Changes to a minibinder against the putative mutator protein MutT4

The target was the putative mutator protein MutT4 from Eubacteriales, or possibly one domain of it.

Target sequence: MKRIYPTRPIVAASPMVLWSGKVLLVRRRLEPSSGMWSFPGGVIELGETARDTAAREAFEECGIKIKVCELLGNVDSIFHDEKNQVMFHYVILVFRSEYLSGDIHNCDEHEETRWMPLSATGNYKLTRTASLALNWCGAISS

Starting binder: GKMTKEDFFRRLLEMVENPDSPITYEDVEKLTEELAKSNPDLLPDKKSREAFIDAFMNIIEIIELSPEYAEEIIRALMRKYLKN

This is the structural model for those sequences.
């Protein structure tokens, strides 16, 4: 699938996985990668439901099984170049999810996975998607 | 010293490549203001500087999703927002 100047939006799914007052976050350390923390997730494969993608990515990236619950919302990540052509277009669906089993581990030496206390997330560099989704849940708990 | 466009590019790239500290609006704002002081025509007013900063903050996640294009993305952002 072509990610730069795509012919259509690229759709992805991510679980916001909650456990014991913590949220599951990952970051990539690929050059020239940034160290922003995000939810596990990935592009929806043909024939897969978005919920299947969220569950699959949590297992593949982090080694855990989850219960995928309600859709919290979506984030549109779109970048137009200087000629006003769409250079990137992602649609990211975020599902509230619950930890079921498994020990977290990194599938790649260039990744880091962490259970981060919800109270501490403001101290970390979060992707826009993670930041927005955590705010959606913060509004619920107030 | 005076900050060039290439210096600014390198500083932005270093920010996105640093795994251990958050990129904040304030950090990008300070760097953008430094460029503007050295190059008044590129970012002539507060509105143009805020537009660049907002755009940069919004592309960080795209860089995370497509890290192999980080340099190309940052250069495209600079071509779009820095005037001559």
């Amino acid at each position: 699938m072509k990610r730069i100047y795509p012919t259509r939006p690229i759709v992805a799914a991510s679980p916001m996985v909650l456990w014991s007052g913590k949220v599951l976050l990952v970051r990539r350390r690929l050059e020239p990668s940034s160290g922003m923390w995000s939810f596990p997730g990935g592009v929806i494969e043909l024939g897969e439901t978005a919920r299947d993608t969220a569950a699959r990515e949590a297992f593949e990236e982090c080694g855990i099984k989850i219960k995928v619950c309600e859709l919290l919302g979506n984030v549109d990540s779109i970048f137009h170049d200087e000629k006003n052509q769409v250079m990137f277009h992602y649609v990211i669906l975020v599902f509230r999810s619950e930890y079921l089993s498994g020990d977290i581990h990194n599938c790649d030496e260039h990744e880091e996975t962490r259970w981060m206390p919800l109270s501490a997330t403001g101290n970390y560099k979060l992707t826009r998607t993670a930041s927005l989704a955590l705010n959606w849940c913060g509004a619920i708990s107030s | 010293g005076k900050m060039t466009k290439e210096d600014f590019f390198r500083r932005l790239l270093e920010m996105v490549e640093n795994p251990d500290s958050p990129i904040t609006y304030e950090d990008v704002e300070k760097l953008t203001e430094e460029l503007a002081k050295s190059n008044p025509d590129l970012l002539p007013d507060k509105k143009s500087r805020e537009a660049f900063i907002d755009a940069f903050m919004n592309i960080i996640e795209i860089i995370e999703l497509s890290p192999e294009y980080a340099e190309e993305i940052i250069r495209a952002l600079m071509r779009k927002y820095l005037k001559n």

All structures and binding outcomes described here came from a model, and none was measured.

As far as binding the target went, the first round, E17R/E61Q/L65V/E72D, was predicted to be detrimental. In the binder's third helix, E61 had hydrogen-bonded to target S77 and to both the side chain and backbone of target T129. Q61 kept S77 but traded T129 for R128, and the shorter V65 lost a backbone bond to target R3. A carboxylate suits hydroxyl and backbone donors, so its removal may have mattered. The starting design remained the template.

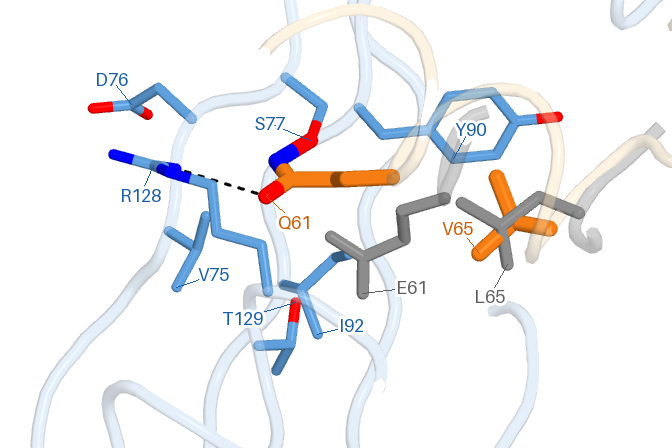
E61Q/L65V near target S77, Y90, R128 and T129, with old side chains gray, new ones orange and target residues blue. Dashes in these pictures mark polar contacts in a single prediction; a bond that most other predictions lack is treated as absent in the text.

In terms of predicted binding, I23L/S66N was an improvement and became the template. In the loop after helix 3, N66 kept serine's contacts with target F88 and Y90 while adding packing against R3 and Y90. L23 gave up packing on target K125, so the longer reach of asparagine seemed the likelier source of the gain.

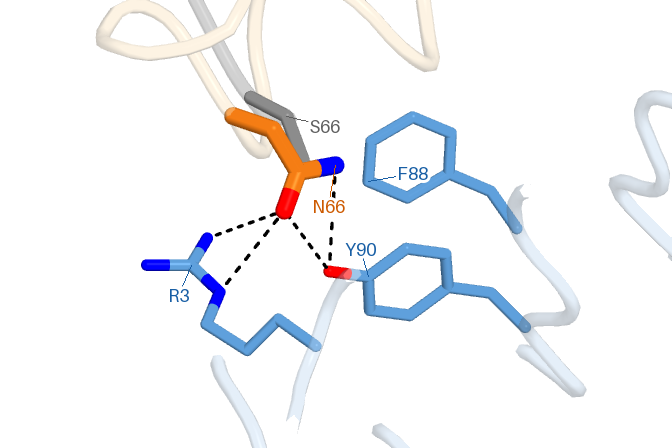
S66N beside target R3, F88 and Y90.

Once L23R/E72M/L77W was made, the modelled interaction was undermined. The binder shifted, R23 bonded to the backbone of target G122, and M72 added target M87, while W77 lay on target F79 as leucine had. These added contacts did not explain the loss.

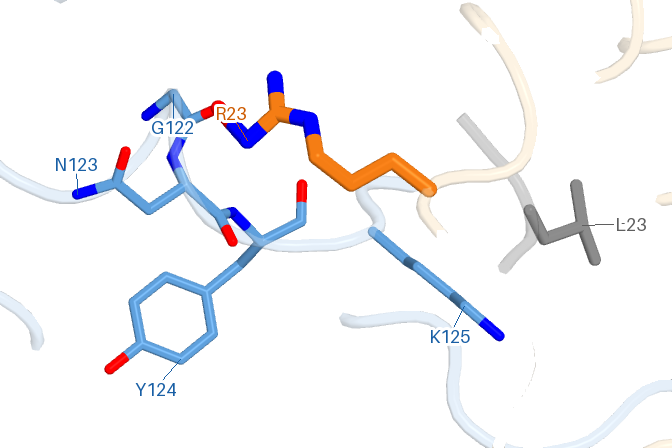
L23R near target G122, N123 and K125, with the old binder overlaid on the new pose.

For binding, V16W/E64M/I73N was predicted to be highly detrimental, and the model could not place the binder reliably. I73, in helix 4, had rested on target F88, an aromatic surface probably ill suited to polar asparagine, although either other change could have contributed.

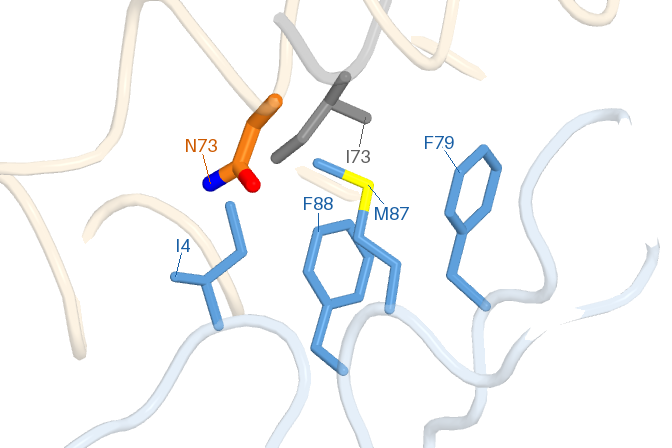
I73N with target I4, F79, M87 and F88.

In binding terms, M15L/S21K/N58D was a predicted step backward. S21 had only grazed target S34, and none of the new residues touched the target consistently, leaving the cause unclear.

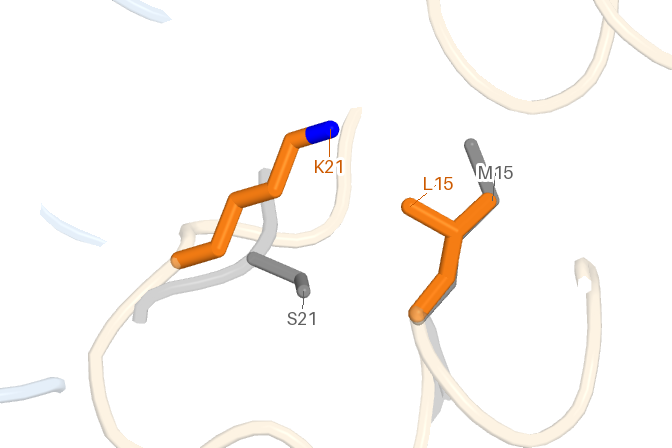
S21K/M15L, with the old binder overlaid on the new pose and no target residue close enough to show.

With P19N/D20H/T24D/E72W in place, the computed interaction weakened. H20 removed a negative charge near target E31 and W72 added packing on target M87, but binder L65 lost its backbone bond to target R3. Replacing the rigid P19 may also have loosened the loop after helix 1.

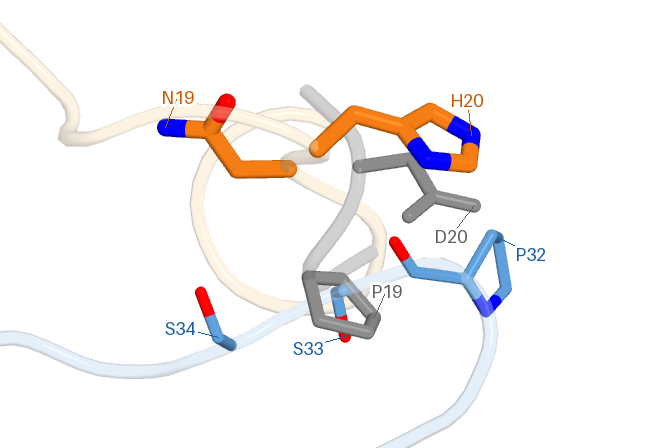
P19N/D20H near target P32, S33 and S34, with the old binder overlaid on the new pose.

As far as binding went, A55D/E64Q/L65V was predicted to be highly beneficial, and it became the template. In helix 3, E64 had only brushed target T127, whereas Q64, whose amide can both donate and accept, hydrogen-bonded to target S34 and the backbone of M36. D55 gained packing on target F79. The pose shifted, and binder V16 and P19 formed backbone bonds to target S34 and K125, respectively. V65 made little contact, so the gain plausibly came from the other changes and the new seating.

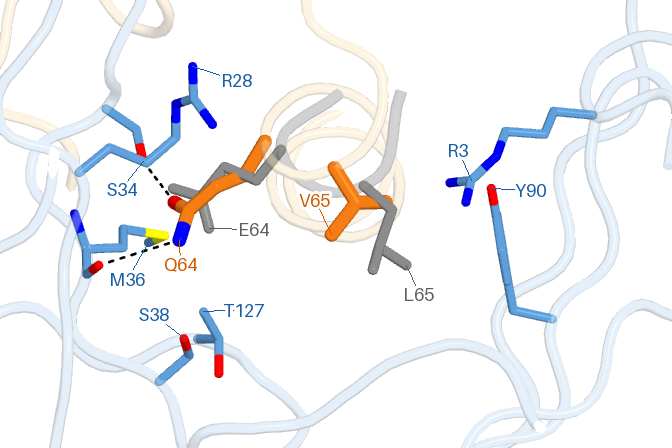
E64Q/L65V among target R3, S34, M36, Y90 and T127.

In terms of predicted binding, S21K/L23V/I59V/Y81F was a large step backward. V59 still packed on target F79, and F81 stayed clear of the interface. However, K21 lacked serine's backbone bond to target K125, and binder P19 lost its own, suggesting a disturbed loop. Binder D55 also left target F79.

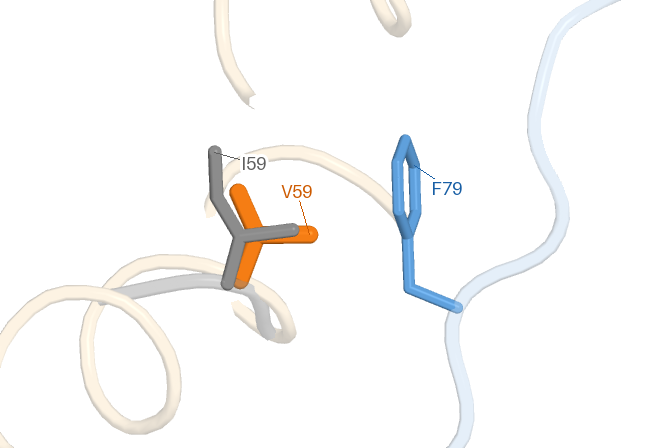
I59V against target F79.

Once V16T/E17S/N18Y/N66Y was made, the modelled interaction was severely undermined. At the end of helix 1, T16 and S17 lost the backbone pairing with target S34 and S33, and binder Q64 also let go of S34. Y18 bonded to target K125, and Y66 kept the bond to target Y90 but left F88. Backbone pairing needs precise geometry, which these side chains may have altered.

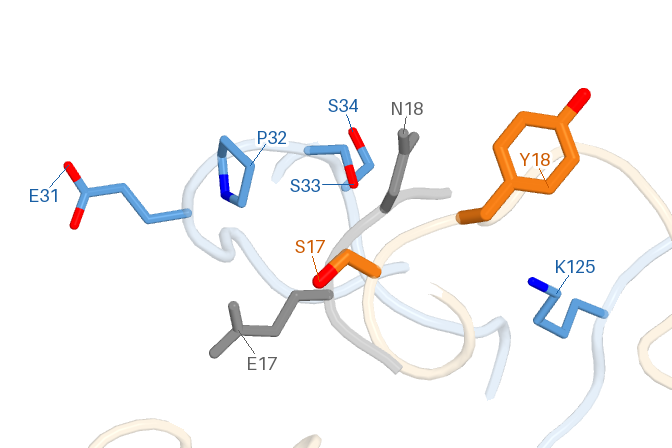
N18Y/E17S near target P32, S33, S34 and K125, with the old binder overlaid on the new pose.

For binding, P19A/E61K was predicted to be strongly detrimental, with no dependable placement of the binder. P19 had bonded through its backbone to target K125, and E61 had engaged target T127 and T129. Lysine cannot accept hydrogen bonds as glutamate does, and it may have been repelled by nearby target R128.

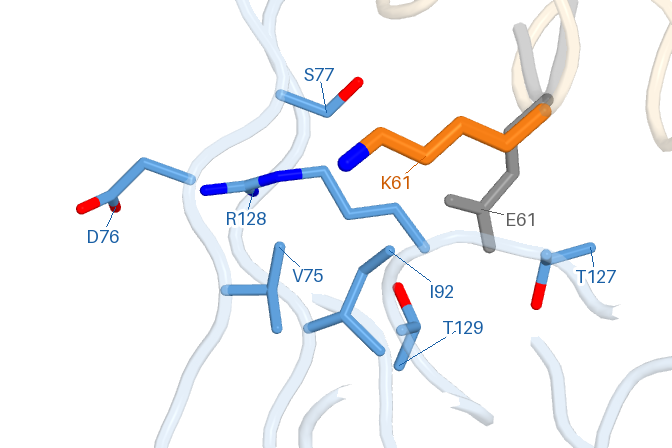
E61K with target S77, T127, R128 and T129.

In binding terms, E17I/R79M/K80R was a large predicted setback. In helix 4, M79 still packed on target E82 but could not keep arginine's salt bridge, and R80 lacked lysine's bond to the backbone of target H80. I17 also stopped packing on target P32. Polar anchors were thus lost, probably at a cost.

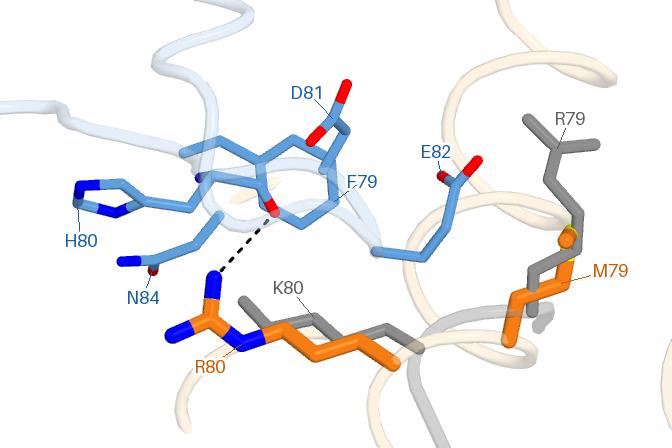
K80R/R79M beside target H80, D81 and E82.

After E17D/L23G/I62V/Y69P, the computed interaction was weaker. Each new side chain was smaller: D17 lost target P32 and the backbone pairing with S33, V62 exchanged target S77 for Y90, and P69 kept target I4 but lost F88. A new salt bridge from binder D27 to target K125 apparently did not compensate for the thinner packing.

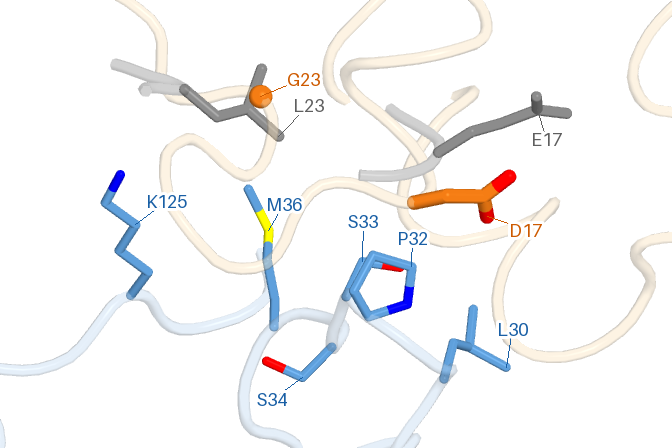
E17D/L23G near target P32, S33, S34, M36 and K125.

As far as binding went, L23V/N58D/I60L/N66D was predicted to be very detrimental. D58 and D66 formed salt bridges with target R128 and R3, respectively, but gave up N58's bond to the backbone of target I78 and N66's packing on target F88. Binder V16, P19 and S21 also lost their backbone bonds. Exposed charge pairs seemed a poor substitute for these contacts.

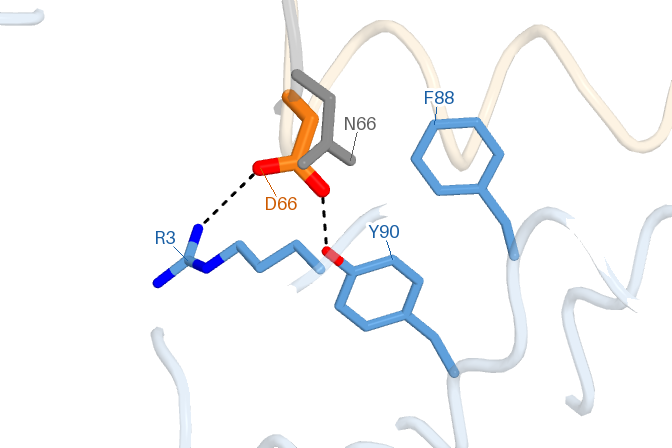
N66D with target R3, F88 and Y90.

In terms of predicted binding, V16I/L23V/N58R/Q64L was a step backward. L64 packed on target M36 but had no amide to reproduce glutamine's hydrogen bonds. I16 lost the pairing with target S34, and R58 the bond to target I78, which together may explain the decline.

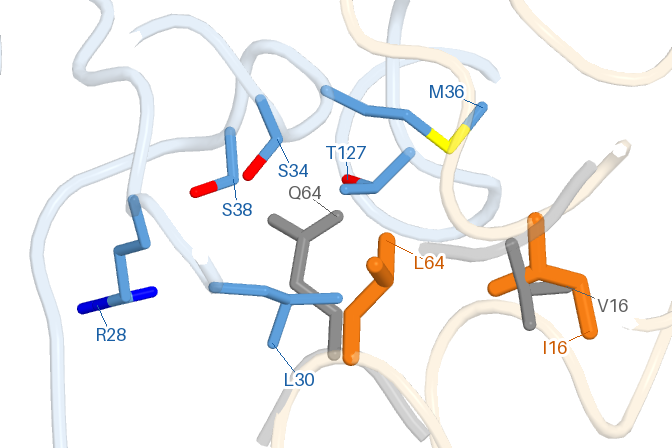
Q64L/V16I near target S34, M36 and T127.

Once V16A/I60V/E61D/I73L was made, the modelled interaction was greatly weakened. D61 kept the charge but engaged target R128 instead of T127 and T129, suggesting that glutamate's length mattered too. V60 scarcely reached target M36, L73 lost target F88, and A16 no longer paired with target S34.

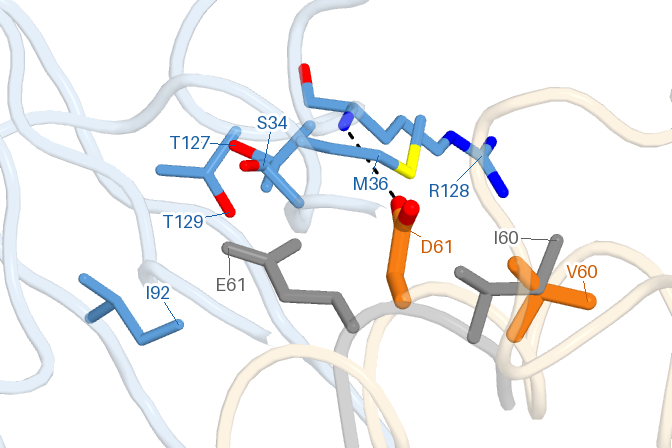
E61D/I60V among target M36, T127, R128 and T129.

For binding, E17Q/I60L/V65M/E72D was predicted to be beneficial and was carried forward as the template. V65 had hardly reached the target, whereas the long, flexible M65 packed on target Y90 and I92, a plausible source of the gain. Binder E61 added a hydrogen bond to target T127. Q17 kept its packing on target P32, though not the pairing with S33, L60 stayed on target M36, and D72 drew back from target M87.

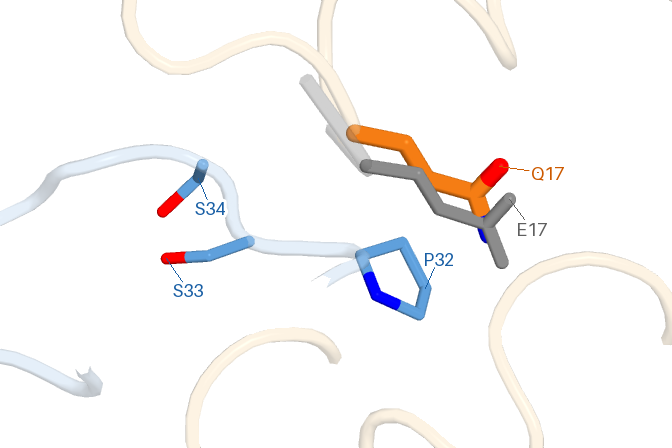
E17Q beside target P32, S33 and S34.

In binding terms, L23F/E61W was a major predicted step backward. W61 packed on target S77, Y90, I92 and T127 but lost glutamate's hydrogen bonds, while F23 left target M36. Binder N18, P19 and N58 lost their bonds too. Hydrophobic bulk seemed unable to replace the polar fit at position 61.

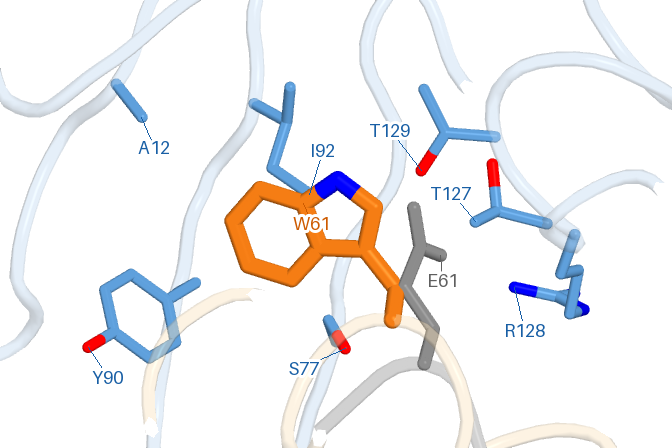
W61 from the change E61W among target S77, Y90, I92, T127 and T129.

With Q17M/S21D/N58W in place, the computed interaction was sharply undermined. W58 lay against target S77 and R128 without asparagine's bond to I78, and D21 lost the backbone bond to target K125, as did binder P19. Although M17 added packing on target E31, the neighbouring backbone pairing slipped, again suggesting a sensitive loop.

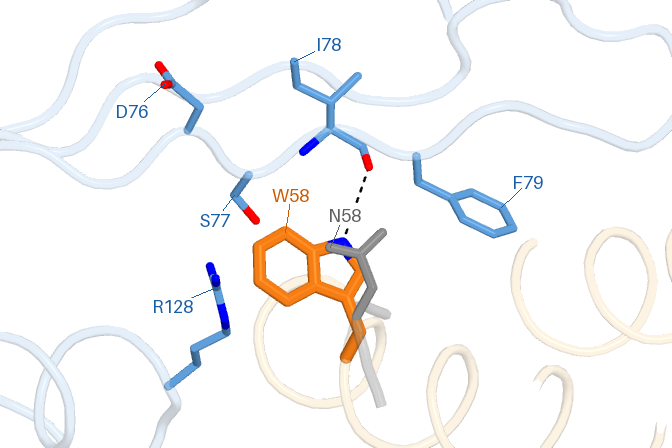
N58W near target S77, I78, F79 and R128.

The best design was the template from the sixteenth round, which carried E17Q/I23L/A55D/I60L/E64Q/L65M/S66N/E72D relative to the start. It was predicted to bind far better, with a confidently modelled interface.

Final binder: GKMTKEDFFRRLLEMVQNPDSPLTYEDVEKLTEELAKSNPDLLPDKKSREAFIDDFMNILEIIQMNPEYAEDIIRALMRKYLKN

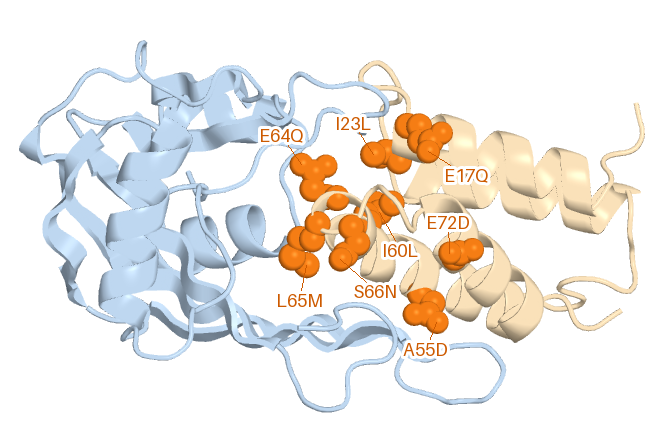
The final complex, with the target pale blue, the binder pale orange and side chains that differ from the start as orange spheres.

Because changes always came in groups, preferences at single positions remained inferences. The predictions favored a helix 3 with glutamate at 61 for target T127 and T129, and with amides at 58 and 64 for the backbone of target I78 and M36. Asparagine at 66 suited target F88 and Y90. Around these, they favored hydrophobic side chains long enough to reach the surface: binder L60 on target M36, M65 on target Y90 and I92, and I59, I62, Y69, I73, A76 and L77 across the target's F79 and F88 patch. Binder R79 and K80 suited the edge at target H80 and E82.

The predictions also favored keeping binder V16, N18, P19, S21 and L23, which lay along target S33, S34, M36 and K125, mostly through backbone bonds. They disfavored designs that replaced E61, disturbed this loop, shortened the side chains covering target F88, or traded the amides' hydrogen bonds for bulk or new salt bridges.